The target is an HTH domain-containing protein from Anaerovibrio.

Target sequence: MAESIKHLVVTLGLTKEQVSFVNAVLPADCIVSIADAIKDVRTFQDVVSIIYTPVVDEADLKRLFDYYEEIFYCTSDVVILLGYNKVSQQMKSVFKCYASFDDLKPELKYILLKAHRRERKVSEYSRQLVNGLRILGKISSCPGITTKALAEYNGCSVRSVQRYIESLRVAGEFIEYDRKKRGWHLPFGRPMLFGDVWDDMWNPEEN

Starting binder: MKTNRSEKFEIYFKLSDDNQIIIKGMFPAFLDVIRARFGDKLSDREAKDLAFQYLLEEIIENPDGDYTLETFLKMVKKIL

Predicted structure:
């Protein structure tokens, strides 16, 4: 079953009317979370953060930027700052900055839609990699597995399984089809591309 | 790009949206490979910086590349 994507928005320092506006322009499968303090923003796995900077001291805003810079590799977060007084030039280069919520309002629906679509595209790329590696892992753990069983395991078409296997072969994996058993196996008993690190990287019981 | 983290960060944000998406989409799986390859020789921060460095270099060298499972596996081969 395909995962339902939620576009989680966290807000800090907005009025009830402003939060209502955010909620009104959200896609139906998204929610708004209200943070009480800046530390709560830094602990969420949010797609969009909307921060009214006057309620945050300058040191805390700097720490938020440093945290964002440290984790941005792992997230698609969009950070929106309302108010310029404490905002450095570095922050302006990566965060979306507005003088007020009223300046944000005309663009907010578009920003949320774009962030949602970007998160979905990131997830689709990541899923393609995981699916290919899951097929390799399953063949490794279940020698003789059929193409149909791989497709059912992976939640994809038989044609997709065949394309994943071809990509693995082109990259240098030794994967053979046993015509008698009508199934796949690794002639060396383990994946070759990953050498000694395979067991540390993947948990066969979880895949 | 054997540069510091601030320079890599700035380079990343100048990339196209599509290239940023590709890097972020590949990053979790590629970080797992880096951690399996280097284990406790790298701190969490060092592993993330190294994984990011490899992805940036690939994207900059081949900005119009077809970034699929095959490309990911070719990058894995360079590490292992």
């Amino acid at each position: 079953m395909a995962e339902s994507i939620k576009h989680l928005v966290v807000t800090l320092g907005l009025t009830k009317e402003q939060v209502s506006f955010v909620n009104a322009v959200l896609p139906a499968d998204c929610i708004v979370s209200i943070a009480d303090a800046i530390k709560d923003v830094r602990t969420f796995q949010d797609v969009v953060s909307i921060i009214y900077t006057p309620v945050v001291d300058e040191a805390d805003l700097k720490r938020l930027f440093d945290y964002y810079e440290e984790i941005f590799y792992c997230t698609s977060d969009v950070v929106i700052l309302l108010g310029y007084n404490k905002v450095s030039q570095q922050m302006k280069s990566v965060f979306k900055c507005y003088a007020s919520f009223d300046d944000l309002k005309p663009e907010l629906k578009y920003i949320l839609l774009k962030a949602h679509r970007r998160e979905r595209k990131v997830s689709e790329y990541s899923r393609q990699l995981v699916n290919g590696l899951r097929i390799l892992g399953k063949i490794s753990s279940c020698p003789g597995i059929t193409t149909k069983a791989l497709a059912e395991y992976n939640g994809c078409s038989v044609r997709s399984v065949q394309r994943y296997i071809e990509s693995l072969r082109v990259a240098g994996e030794f994967i053979e089809y046993d015509r008698k058993k009508r199934g796949w196996h690794l002639p060396f008993g383990r994946p070759m591309l990953f050498g000694d690190v395979w067991d540390d990287m993947w948990n066969p019981e979880e895949n | 790009m054997k540069t510091n983290r601030s320079e890599k960060f700035e380079i990343y944000f100048k990339l196209s949206d599509d290239n940023q998406i590709i890097i972020k989409g590949m990053f979790p799986a590629f970080l797992d490979v880096i951690r399996a390859r280097f284990g406790d020789k790298l701190s969490d921060r060092e592993a993330k910086d190294l994984a990011f460095q490899y992805l940036l270099e690939e994207i900059i060298e081949n900005p119009d590349g077809d970034y699929t499972l095959e490309t990911f596996l070719k990058m894995v081969k360079k590490i292992l």

Every structure and outcome here is computed, so each verdict comes from a model rather than an assay.

Is binding impaired by the swap K77V in the starting binder?

Prediction: No, it's preserved. In the binder's fourth helix, K77 hydrogen-bonds to the backbone of target A171 and rests against target L193. Valine keeps only the L193 contact, which suggests the hydrogen bond is dispensable. The starting design remains the running best.

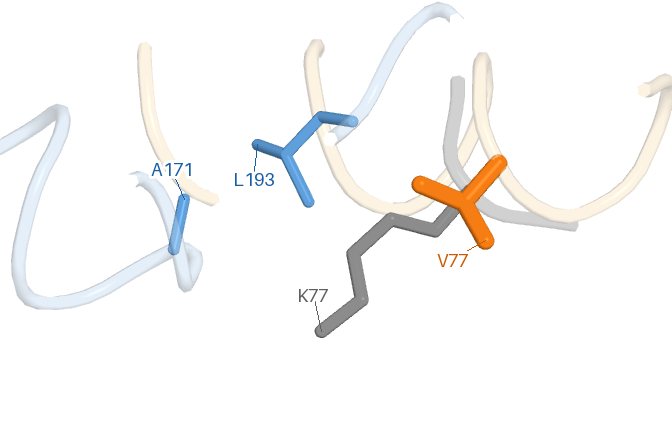
K77V beside target A171 and L193, with the old side chain gray, the new one orange and target residues blue. These views use one predicted model apiece and draw its polar contacts as dashes; the text follows the consensus of the predictions, so the two can differ.

I'm worried G25Q might wreck binding. Should I be?

Prediction: Yes, binding is expected to worsen sharply. G25, in the binder's second helix, just grazes target V122, Y125, S126 and L129. With glutamine, the model cannot place the binder reliably. Glycine may let the helices approach so closely that a long side chain has no room. The swap is dropped.

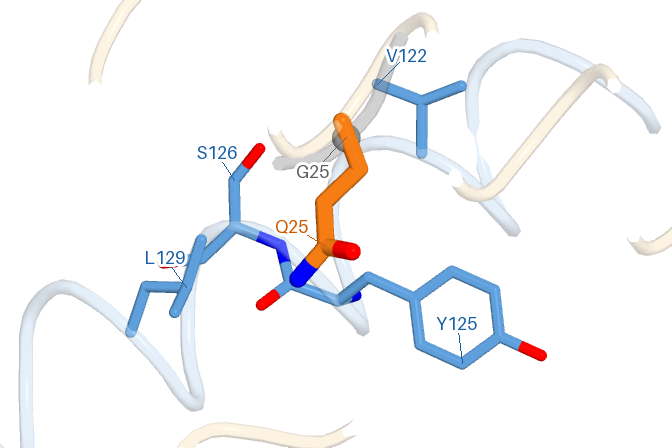
G25Q with target V122, Y125, S126 and L129.

Does Y12H impair binding of this binder to the target?

Prediction: Yes, severely. Y12, in the binder's first helix, lies against target F72 and hydrogen-bonds to target R118. The histidine variant has no dependable bound arrangement, perhaps because its smaller, more polar ring is a poor partner for F72. Tyrosine stays.

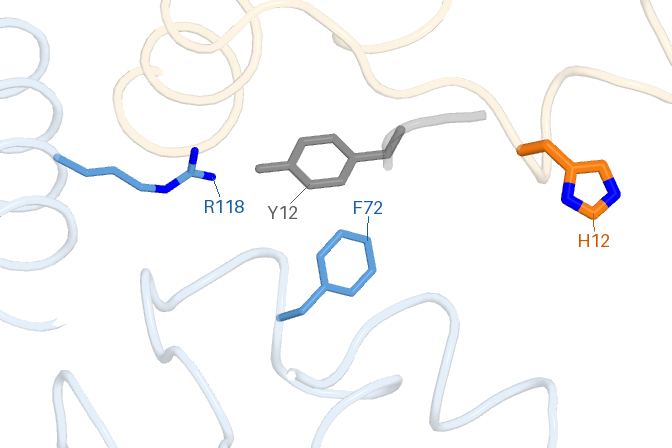
Y12H laid onto the earlier design's pose, with target F72 and R118.

Should L69Y with F72M be considered a gain-of-binding variant?

Prediction: No, it loses a great deal of binding. Both swaps sit in the binder's fourth helix. Tyrosine keeps leucine's contacts with target L129 and S167 but trades G132 and Y164 for L133 and L168. Methionine touches target L133, where phenylalanine touched L129. Binder K77 also loses its hydrogen bond to target A171, and binder A36 leaves target V197. The pair may unsettle this helix's fit, but neither swap can be blamed alone, and neither is kept.

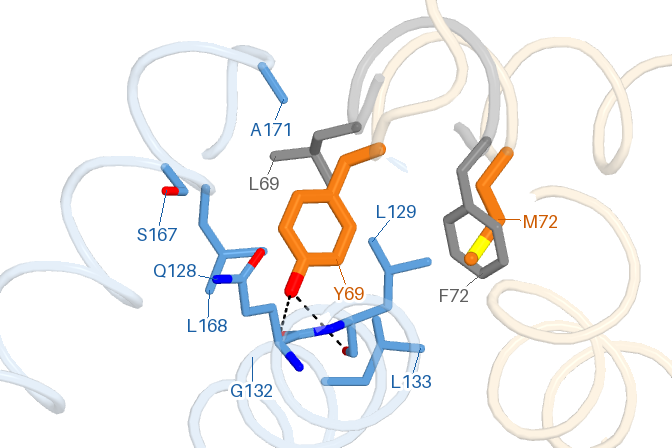
L69Y and F72M near target L129, G132, L133, S167 and L168, with the old binder laid onto the new pose.

True or false: Y12F strengthens binding to the target.

Prediction: False; binding is essentially unchanged. Phenylalanine still meets target F72 but lacks the hydroxyl that bonded to target R118. Set beside the histidine result, this suggests that the greasy six-membered ring matters more than the hydrogen bond. The running best keeps Y12.

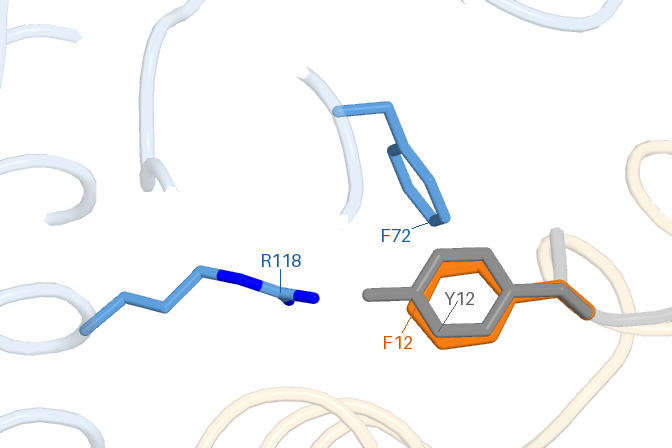
Y12F with target F72 and R118.

Is binding impaired by K48W?

Prediction: Yes, it's impaired. K48, in the binder's third helix, leans on target Y73, and tryptophan reaches target C74 as well. Elsewhere, binder F9 leaves target F65, Y68 and V94 for Y73, while binder M26 and A29 pick up contacts. The bulky ring may shift the binder at a net cost. This step is discarded.

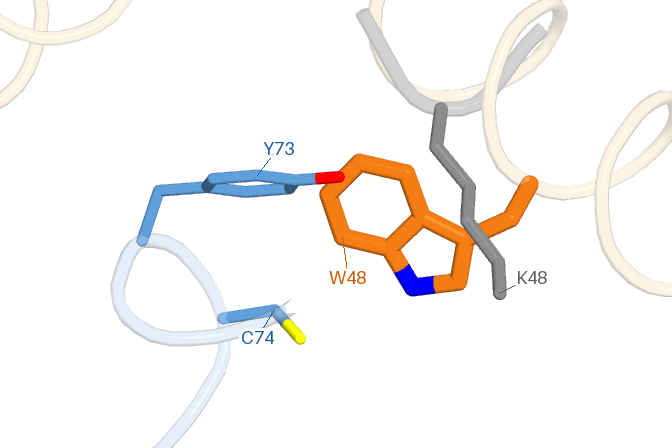
K48W with target Y73 and C74.

I'm worried M26R with L69W might wreck binding. Should I be?

Prediction: Yes, binding should be far weaker. Binder M26, in the second helix, and L69 both touch target L129, with L69 also meeting G132, Y164 and S167. The double variant yields no trustworthy complex. A charge beside the greasy L129 or an oversized ring could be responsible, and this step cannot separate them. Both are dropped.

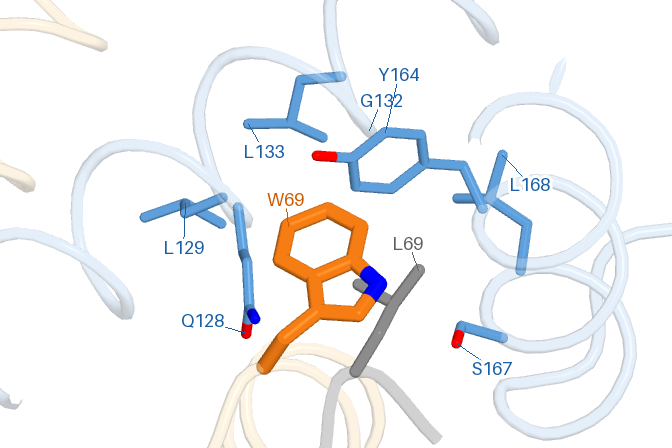
L69W among target L129, G132, Y164, S167 and their neighbors.

Does F9I impair binding of this binder to the target?

Prediction: No, it improves binding. F9, in the binder's first helix, touches target F65, Y68, E69, F72 and V94, whereas isoleucine keeps only F72 and V94. Meanwhile, binder R5 gains hydrogen bonds to the backbone of target E69 and E70 and settles against Y73. The smaller, branched side chain may let the helix seat better, despite some lost packing by binder F13 and F52. This becomes the running best.

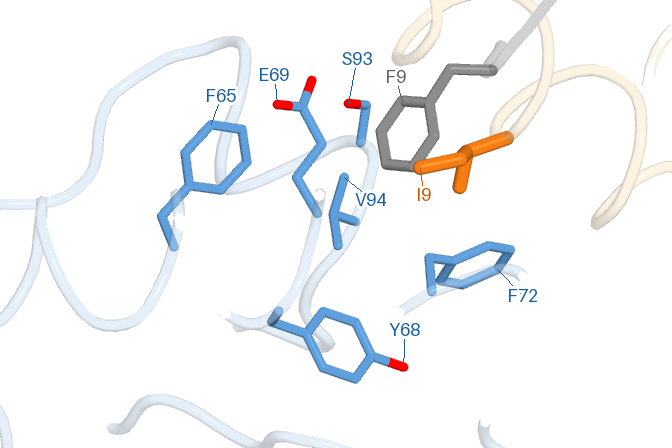
F9I with target F65, Y68, E69, F72, S93 and V94.

Should D49S be considered a gain-of-binding variant?

Prediction: No, it loses binding. D49, in the binder's third helix, hydrogen-bonds to target Y73, which the shorter serine hardly reaches. Binder R5 also loses hydrogen bonds to target Y73 and E70, and binder R45 loses a salt bridge to target E69. Aspartate probably helps organize this polar network, and it stays.

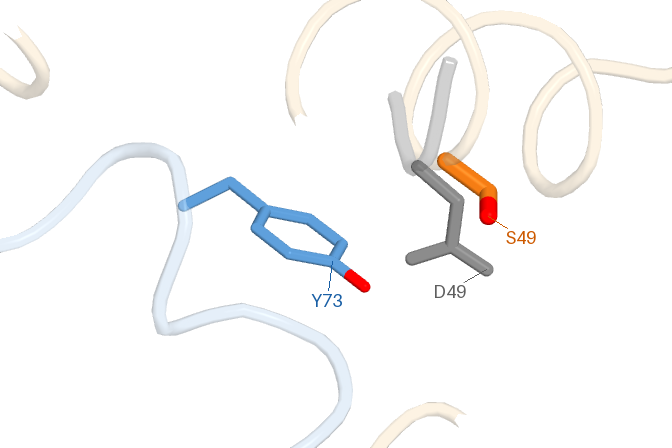
D49S with target Y73.

True or false: I9Y strengthens binding to the target.

Prediction: False; binding gets weaker. Tyrosine retains isoleucine's contacts with target F72 and V94 and adds E69. However, binder E10 parts from target S93, K24 from target Y73, and R45 from its salt bridge with target E69. Both aromatic residues have now fared worse than isoleucine, suggesting that this spot suits a compact side chain. I9 is retained.

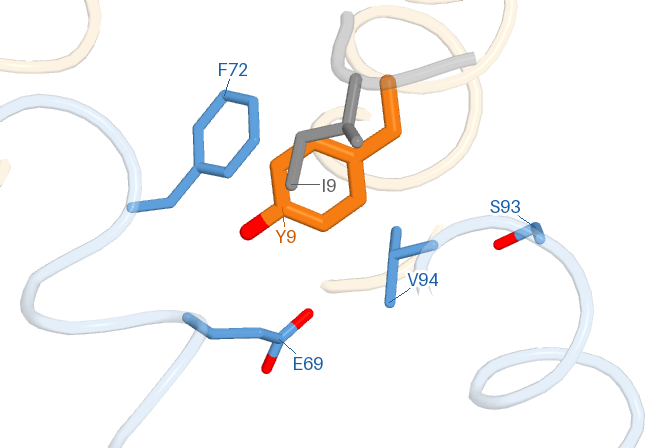
I9Y with target E69, F72, S93 and V94.

Is binding impaired by L73E with L80N?

Prediction: Yes, heavily. L73, in the binder's fourth helix, nestles among target L168, A171, L193 and F194. Glutamate loses L168 and brings a negative charge near target E173. At the binder's tail, L80 covers target F194 and V197, while asparagine makes no lasting contact. Polar groups probably suit this greasy patch poorly, though each swap's share is unknown. Neither is carried forward.

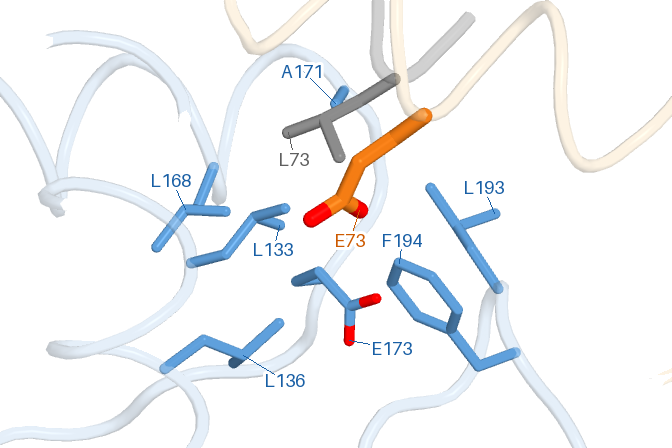
L73E among target L168, A171, E173, L193, F194 and their neighbors.

I'm worried A29L with L80I might wreck binding. Should I be?

Prediction: No, the pair should enhance it. In the binder's second helix, A29 only brushes target L133, whereas leucine reaches both L129 and L133. I80 keeps the tail on target F194 and V197, and binder D32 gains contact with target M201. Filling hydrophobic space at position 29 is a plausible explanation, but neither swap is tested alone. Both join the running best.

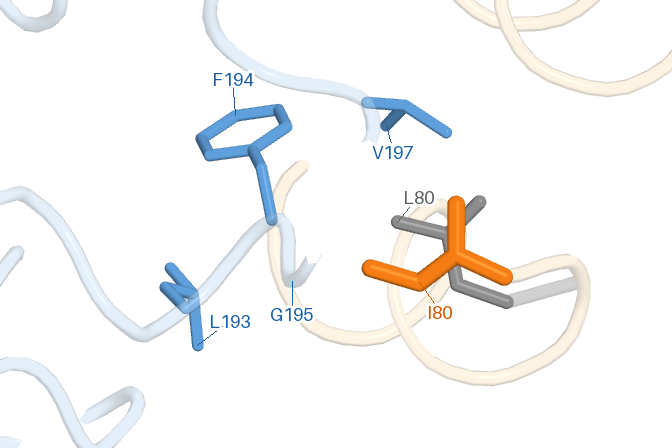
L80I with target L193, F194, G195 and V197.

Does K48E impair binding of this binder to the target?

Prediction: No; binding is left intact. Glutamate rests on target Y73 just as lysine does. This position seems to accept a slender side chain of either charge more readily than tryptophan's bulk. The running best keeps K48.

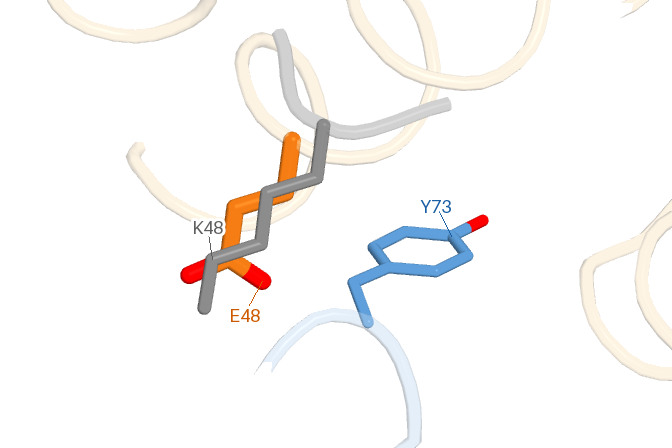
K48E with target Y73.

Should P28L with L29K be considered a gain-of-binding variant?

Prediction: No, it loses binding by a wide margin. In the binder's second helix, P28 skims target S126 and L29 sits against target L129 and L133. After both swaps, the model finds no convincing way to dock the binder. Lysine may bury a charge among leucines, or replacing proline may crowd or reshape the helix. Both are set aside.

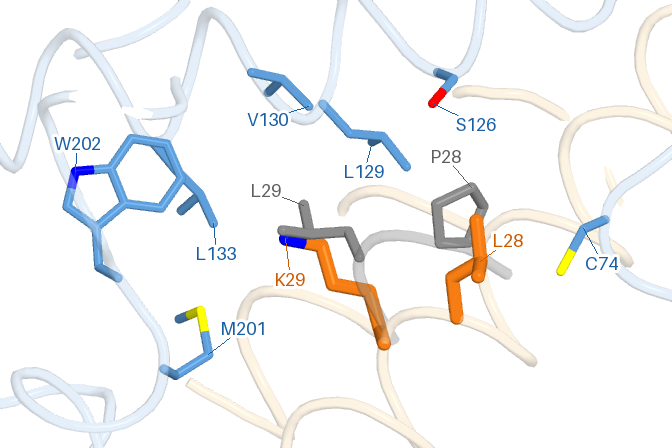
P28L and L29K laid onto the earlier design's pose, near target S126, L129 and L133.

True or false: D32M with K48E strengthens binding to the target.

Prediction: False; binding is about the same. In the binder's second helix, methionine touches target M201 just as aspartate does. E48 stays on target Y73, now near the like charge of target E70. Since K48E alone is neutral, D32M appears to add little. Neither is adopted.

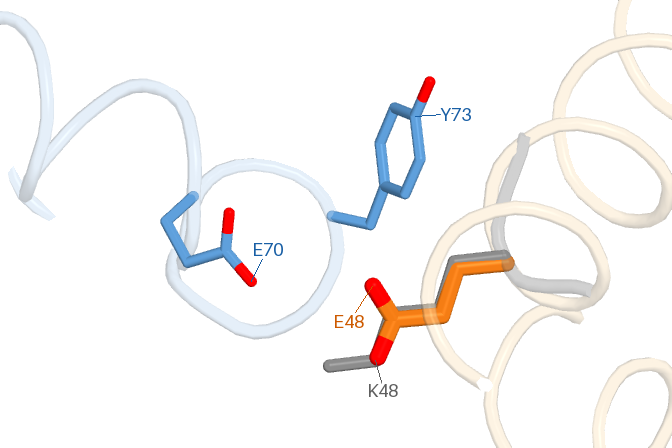
K48E with target E70 and Y73.

The best design overall carries F9I, A29L and L80I. It is predicted to bind far better than the starting binder, with a confidently modelled interface.

Final binder: MKTNRSEKIEIYFKLSDDNQIIIKGMFPLFLDVIRARFGDKLSDREAKDLAFQYLLEEIIENPDGDYTLETFLKMVKKII

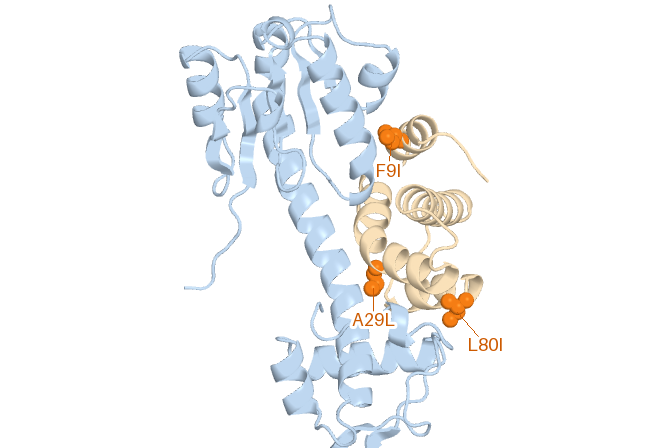
The final complex, with the target pale blue, the binder pale orange and the side chains that differ from the start as orange spheres.

So what does this target want from a binder? Around target F72 and V94, the predictions favor a compact isoleucine at binder position 9 and tyrosine or phenylalanine at 12. Beside target Y73 and E70, they favor keeping the polar network of binder R5, R45 and D49. Along the target helix bearing S126, L129 and L133, they favor glycine at binder position 25 and, on evidence from paired swaps, hydrophobic residues at 26 and 29 and the original L69 and F72. Paired swaps also point to greasy side chains at binder positions 73 and 80, over the patch around target F194.

Binder positions 32, 48 and 77 look more forgiving. The predictions argue against aromatic rings at 9, histidine at 12, glutamine at 25, tryptophan at 48 and serine at 49, and more tentatively against large rings at 69 or charges on the hydrophobic patches.